# What Does Calpastatin Ask of a Nanobody?

Target, calpastatin from *Ligilactobacillus apodemi*, possibly one domain of it: MELSRFKTAQAQYFELTLAELTAGKKRSHWMWFMFPQLAQLGHSKTAKFYGLHDLAEAKEFLADPILGNNLRNLSQNLLHLNTNDPLQVFGYPDNLKLHSSMTLFYLASNELLFMEVLQKFFAGKMDEQTIKLVH

Starting nanobody: QVQLQESGGGLVQAGGSLRLSCAASGSFSKVIGNGWYRQAPGKQRELLASINFEGQAGYADSVKDRFTISRDNAKNTVYLQINSLKPEDTAVYYCNSYVIAKNYKVEFYWGQGTQVTVSS

The predicted pose of the binder on its target:
């Protein structure tokens, strides 16, 4: 039931998100629901609304056939970009949201795809704030 | 501080197997996860396998049929079983570890590597 907020937003913005990432530059406001992070990291009402409560909710997100497949599709798209600079693709502060999100979903699943994104954009380092909240 | 020591590399014929080990020593509160990587001359280091704090394993597509990661928590040792070896598997193999240190910082350590050489 709480995942419906993501499905509603993603249904509206997924094709736009994919087009912008394929072009190598985020230009629209979709970060919160395409690459979610833990709610405790959010400062705005919108960031808290699309925040995941804990690792268990991140696992539920990945297990959802729509949300999980969309996240994997977008993550795979990032690996094909010619740049390794998350500031170039996402800008500030969305580069930090990417770091937090990929860390969270790697911890939730151990899927190498998310670690490959961390390697491409963050030298393989995990987001410390996310680790502290999970552990 | 944590030290990682790889072992188990060497020269092996194509089709053979090796078991690589990565022993952790030193002072830390918790292991978050471990990975095995390799780097061949002139190539970028590639992630082969990882295992997380819950014991879930993940593999690169290039090796998932031939390689198996495992961990012995009592010995603080991570293993990589590498089977059906091919000459293109020749590389230096590295382990890493993500840990929570006693000061609650997240730390990331690499081993020094172990050479695997596969002859045709």

Residues are numbered straight along each chain, not by an antibody scheme. The site joins helical residues, among them the target's L55, K59, Y106, L112, M115 and I131, to loop residues N110, G124, M126 and H135. It mixes greasy patches, charges and exposed backbone.

How does the starting binder meet it? In CDR1, K30 hydrogen-bonds to H135 and I32 rests against I131. In CDR2, S50 hydrogen-bonds to Y106 and N110, F53 covers H135, and E54 forms a salt bridge with K59. In CDR3, Y98 lies against M115 and M126 and bonds to G124's backbone, while I100 and V106 add contacts to H135, E128 and I131. Framework residues Y37 and L47 meet Q119, L112 and M115.

All structures here are modelled, and every effect reported rests on how a structure prediction model rates the interface, not on a measurement. The starting binder is the first incumbent.

## 1. E54->D + Y59->K

What happens if an acid is shortened but keeps its charge? In CDR2, E54 holds the target's K59 by a salt bridge, while nearby Y59 only grazes L112. This candidate makes both changes, and it is predicted to bind far more weakly. The incumbent stays. D54 has no lasting contact with the target, and the binder's new K59 still only grazes L112. Probably the shorter acid falls short of the target's lysine, though the pair doesn't isolate that loss.

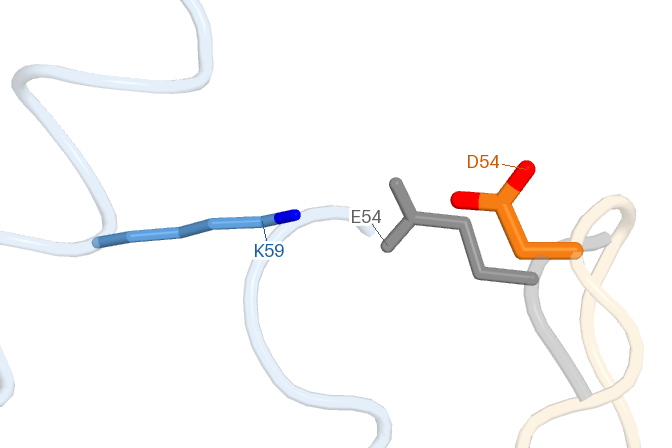
Close-up of E54->D, with the old side chain gray, the new one orange and the target's K59 blue. Dashes in these pictures mark polar contacts in a single prediction; the discussion ignores those that don't recur across predictions.

## 2. S50->N + F53->L

Can CDR2 trade one polar residue for a larger one, and an aromatic for an aliphatic? S50 bonds to Y106 and N110; F53 covers H135. With both changed, the candidate ranks lower, and the incumbent is kept. N50 retains S50's hydrogen bonds and adds contact with Y106, but L53 loses its hold on H135. Elsewhere, K30, I32 and Y37 each lose a contact, while Y98 and Y104 gain some. The missing aromatic ring at 53 may contribute; the two changes can't be separated.

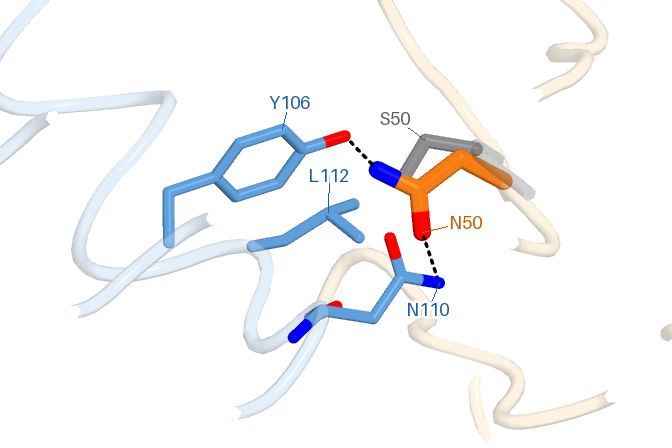
Close-up of S50->N beside the target's Y106, N110 and L112.

## 3. K30->Y + K105->N

Does H135 need a lysine opposite it? K30 in CDR1 hydrogen-bonds to H135, and K105 in CDR3 lightly brushes E128. Replace both, and predicted affinity is essentially unchanged, so the incumbent remains. Y30 keeps the bond to H135 and also lies against it, which suggests that a polar aromatic can stand in for lysine here. N105 shifts to a light touch on K132, and V106 loses its backbone bond to E128.

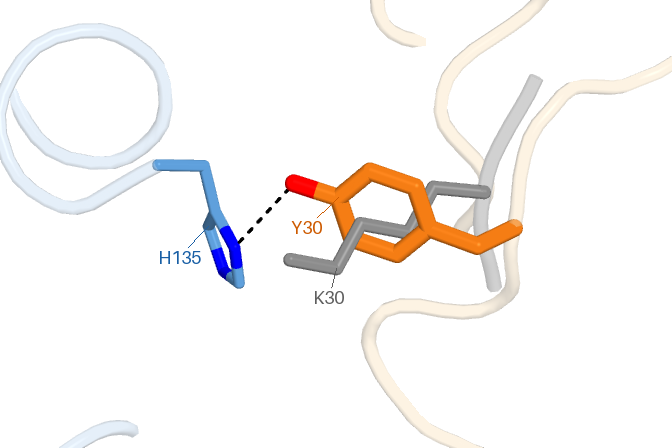
Close-up of K30->Y beside the target's H135.

## 4. E54->S + Y98->F

How much can rest on a charge and a hydroxyl? E54 pairs with K59. Y98, in CDR3, sits against M115 and M126 and bonds to G124's backbone through its side chain. This candidate removes the acid and the hydroxyl together, and it is expected to reduce affinity severely. The incumbent stands. The model finds no reliable placement for the new binder, so its contacts can't be read. Serine has no charge to offer K59 and phenylalanine can't make Y98's hydrogen bond; either loss, or both, could matter.

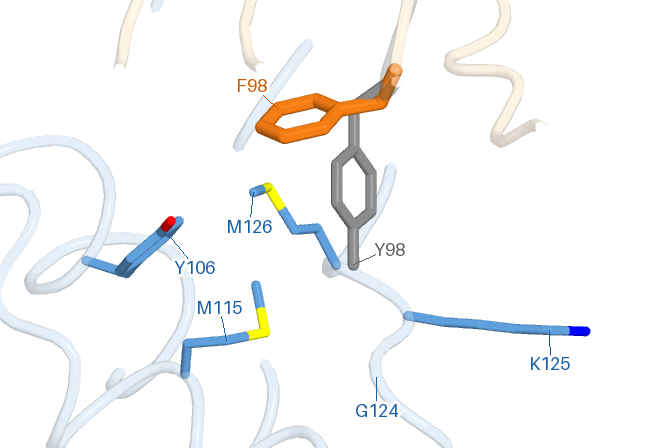
Close-up of Y98->F, the variant laid onto the earlier design's pose, with the target's Y106, M115, G124, K125 and M126.

## 5. G58->Y + Y59->V

Is there space to fill at the edge of CDR2? G58 lightly touches N110 and L112, and Y59 grazes L112. Here the glycine becomes a large aromatic and the tyrosine a small aliphatic. The candidate ranks far lower, leaving the incumbent in place. No trustworthy docking emerges, so there are no new contacts to compare. Crowding by Y58 is a plausible cause, but the change at 59 arrives with it.

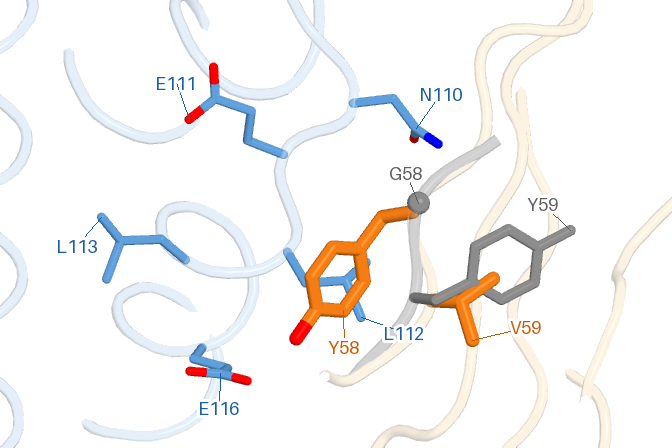
Close-up of G58->Y and Y59->V, the variant laid onto the earlier design's pose, with the target's N110, E111, L112, L113 and E116.

## 6. S50->G + Y98->G

What if two contact residues lose their side chains altogether? S50 bonds to Y106 and N110, while Y98 reaches M115, M126 and G124. With glycine at both positions, much weaker binding is predicted, and the incumbent holds. The candidate has no dependable pose. Glycine can supply neither side chain's contacts, which likely hurts, but the damage can't be divided between the positions.

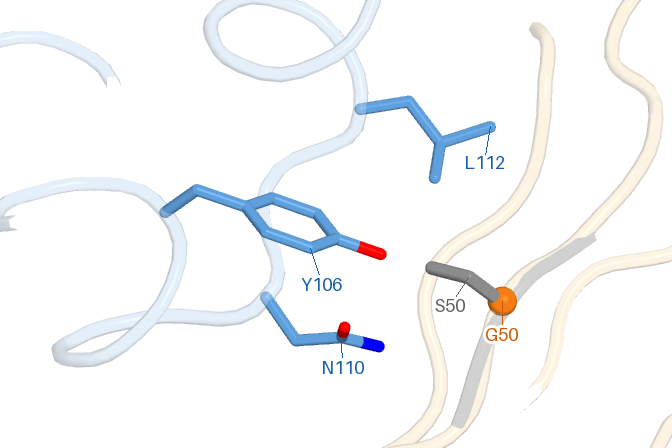
Close-up of S50->G, the variant laid onto the earlier design's pose, with the target's Y106, N110 and L112.

## 7. F53->Y + G58->W

Would more aromatic surface help CDR2? F53 already covers H135, and G58 lightly meets N110 and L112. The candidate adds a hydroxyl at 53 and a very large side chain at 58. It is predicted to bind far more weakly, so the incumbent continues. Again the model can't place the binder with confidence. W58 may simply be too bulky, although Y53 could share the blame.

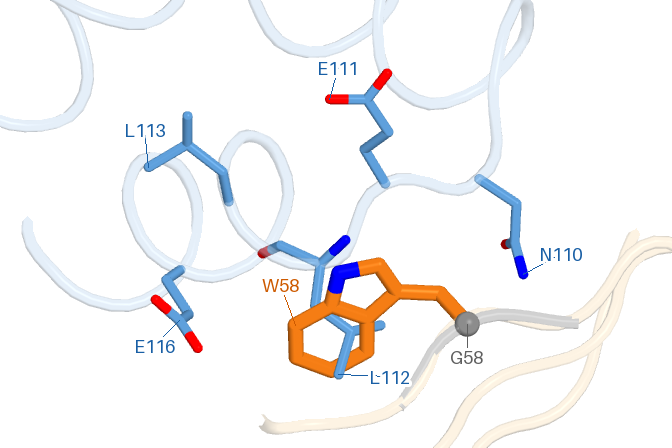
Close-up of G58->W, the variant laid onto the earlier design's pose, with the target's N110, E111, L112, L113 and E116.

## 8. G58->L + I100->F

Does a mid-sized greasy residue fare differently at 58? G58 touches N110 and L112 lightly; I100, in CDR3, rests on H135. Change them to leucine and phenylalanine, and the candidate ranks level with the incumbent, which is retained. The binder, however, sits differently: L58 meets L113 and F100 meets M126. Both new residues find hydrophobic partners, which may offset the contacts given up, but the shifted pose prevents a residue-by-residue verdict.

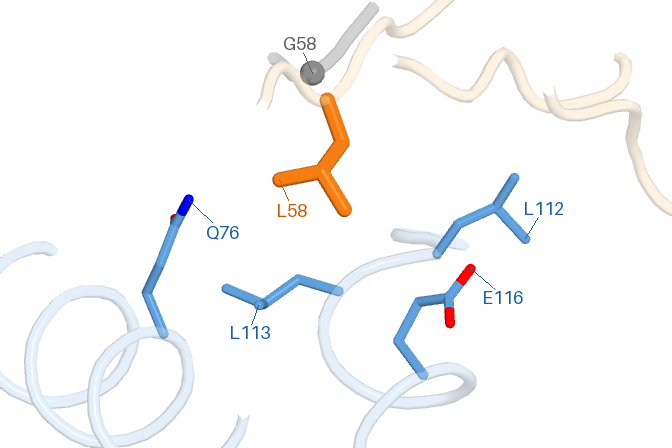
Close-up of G58->L, the old binder laid onto the new pose, with the target's Q76, L112, L113 and E116.

## 9. G33->N + Q56->I

Can a silent position be given work? G33 in CDR1 has no lasting contact, while Q56 in CDR2 bonds to N110 through its backbone. With both changed, the candidate is expected to enhance affinity, and it becomes the new incumbent. N33 hydrogen-bonds to Y106 and N110 and lies against Y106 and M126. I56 keeps the backbone bond and adds side-chain contact with N110. N52 also gains a bond to L107's backbone, though Y37 gives up some contact with Q119. The polar side chain at 33 is a likely contributor, not a proven sole cause.

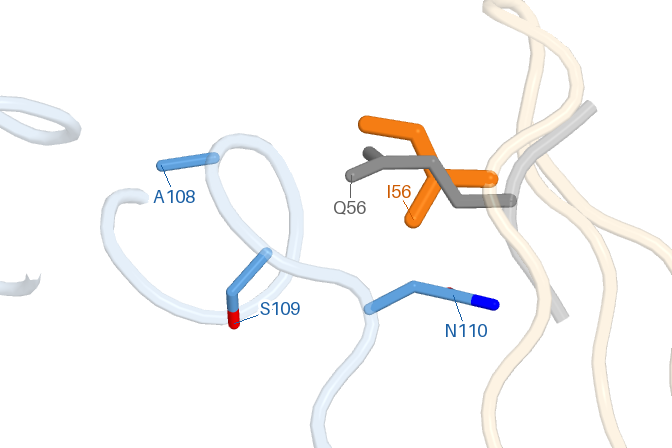
Close-up of Q56->I beside the target's A108, S109 and N110.

## 10. F53->S + V106->Y

Can a larger CDR3 residue make up for a smaller CDR2 one? In the incumbent, F53 covers L55 and H135, while V106 contacts E128 and I131 and bonds to E128 through its backbone. The candidate ranks far lower, and both changes are dropped. S53 only skims H135. Y106 on the binder reaches E128, I131 and K132 but loses the backbone bond. N52 and Y98 also lose their bonds to target backbone. Serine is probably too small to cover F53's patch, yet the binder's Y106 may also disturb the fit.

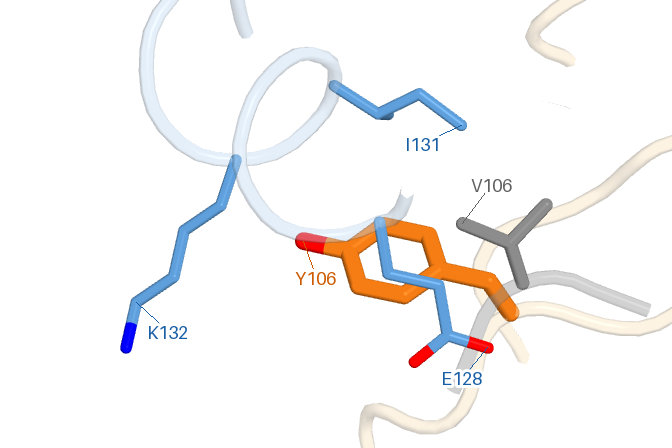
Close-up of V106->Y beside the target's E128, I131 and K132.

## 11. N33->G + F53->L

What if 33 returns to glycine while 53 loses its ring? N33 bonds to Y106 and N110, and F53 covers L55 and H135. This candidate is predicted to bind far more weakly, so N33 and F53 stay in the incumbent. The binder takes another pose, in which G33 only grazes L112 and L53 has no stable contact. Lost polarity at 33 and lost aromatic surface at 53 both fit the result; neither can be singled out.

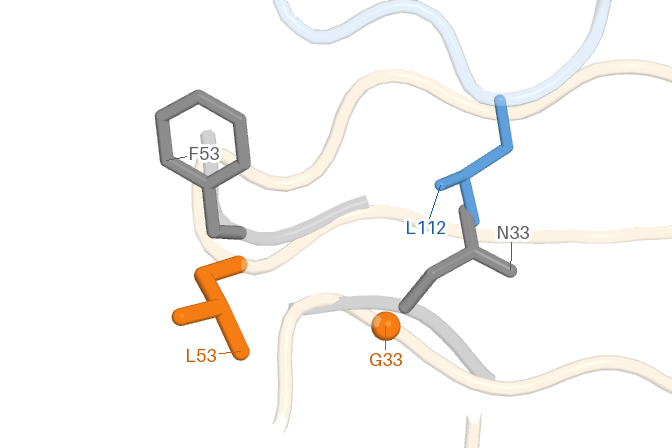
Close-up of N33->G and F53->L, the old binder laid onto the new pose, with the target's L112.

## 12. S50->R + I100->P

Will a long, charged residue fit where a small polar one sits? S50 bonds to Y106 and N110, and I100 rests on H135. With arginine and proline there instead, a steep loss of affinity is expected. The incumbent is unchanged. No credible pose appears. R50 brings bulk and charge, while proline restricts the backbone at 100; either could be responsible.

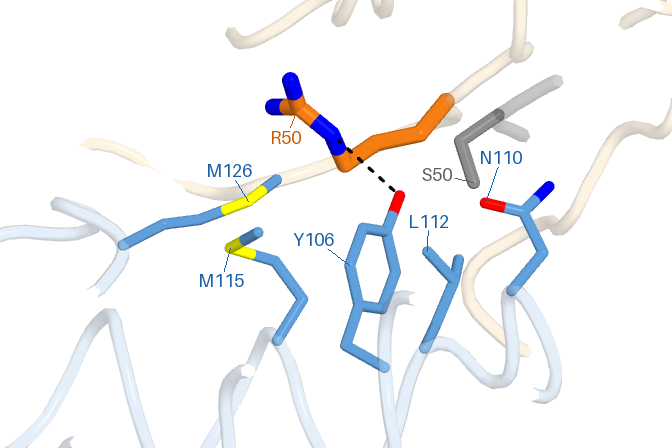
Close-up of S50->R beside the target's Y106, N110, L112, M115 and M126.

## 13. Y104->N + F108->M

Do two aromatics late in CDR3 earn their place? Y104 has no lasting contact, and F108 lies against K125. Swap them for asparagine and methionine, and the candidate ranks higher, becoming the incumbent. Yet N104 only brushes K132, and M108 lightly touches A123 and G124. These contacts don't explain the gain, nor show which change brings it.

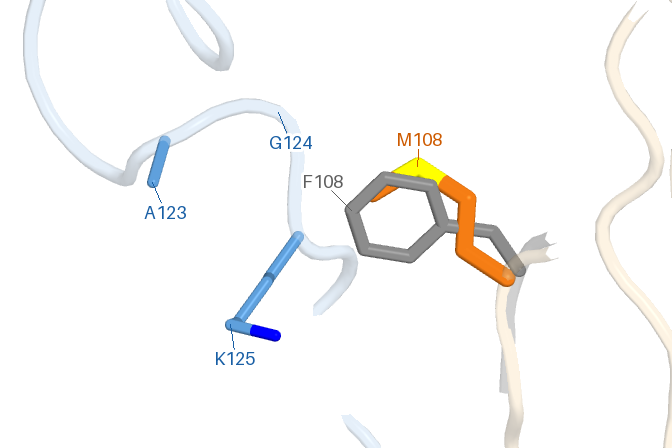
Close-up of F108->M beside the target's A123, G124 and K125.

## 14. Y98->H + K105->R

Can another ring do Y98's job? Y98 meets M115, G124 and M126 and bonds to G124's backbone; K105 only skims E128. With both changed, predicted affinity stays about the same, and the incumbent is kept. H98 preserves the bond to G124 and the contact with M126, while R105 forms a salt bridge with E128. K30 loses its bond to H135. Perhaps the new charge pairing balances the contacts lost.

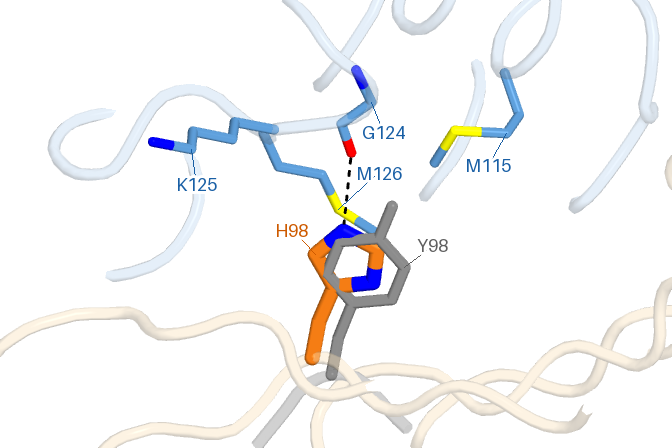
Close-up of Y98->H beside the target's M115, G124, K125 and M126.

## 15. N33->K + N52->R

Would positive charge strengthen the two asparagines' positions? N33 bonds to Y106 and N110; N52 touches N110 and bonds to L107's backbone. The candidate with lysine and arginine ranks far lower, so the incumbent survives. The model offers no reliable pose. Both replacements are longer and charged, which probably suits this close-fitting polar patch poorly, though their effects remain joined.

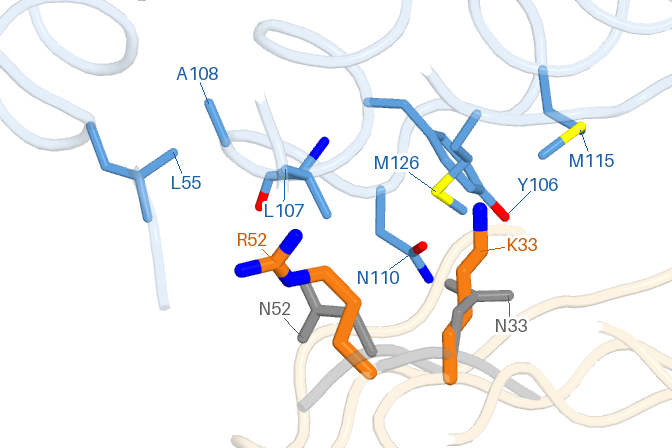
Close-up of N33->K and N52->R, the variant laid onto the earlier design's pose, with the target's L55, Y106, L107, A108, N110, M115 and M126.

## What does this target want?

The best design overall carries G33->N, Q56->I, Y104->N and F108->M, and is predicted to bind far more tightly than the start: QVQLQESGGGLVQAGGSLRLSCAASGSFSKVINNGWYRQAPGKQRELLASINFEGIAGYADSVKDRFTISRDNAKNTVYLQINSLKPEDTAVYYCNSYVIAKNNKVEMYWGQGTQVTVSS

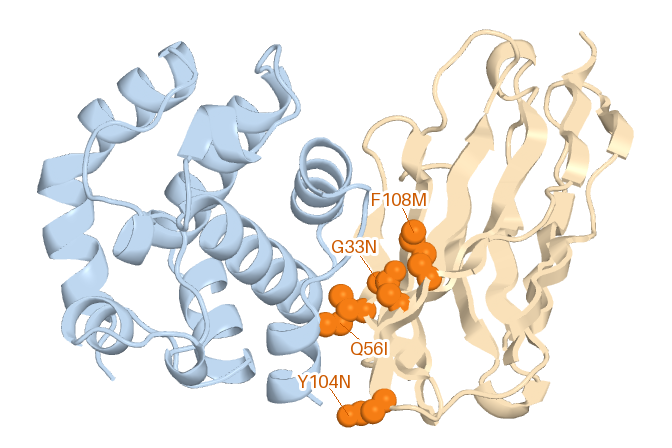
The whole final complex, with the target pale blue, the binder pale orange and the side chains that differ from the start as orange spheres.

Around Y106 and N110, the predictions favor compact polar side chains: S50, N33 and N52. Every replacement tried at 50 ranks lower, but always alongside another change. Beside them, I56 adds greasy contact while its backbone holds N110.

Against L55 and H135, they favor keeping F53; leucine, serine and tyrosine all appear in weaker candidates, never alone. For K59, they favor an acid with glutamate's reach. At 98, a ring that can also hydrogen-bond to G124's backbone looks best: histidine is tolerated in its pair, whereas phenylalanine and glycine appear in failures.

I100 and V106 supply greasy contacts near I131, and V106's backbone also holds E128. Positions 30 and 105 look more forgiving. The predictions advise against large aromatics at 58, and against long positive side chains at 33, 50 and 52, with the caution that each was tested in company. The benefit of N104 and M108 is worth keeping, but its cause remains open.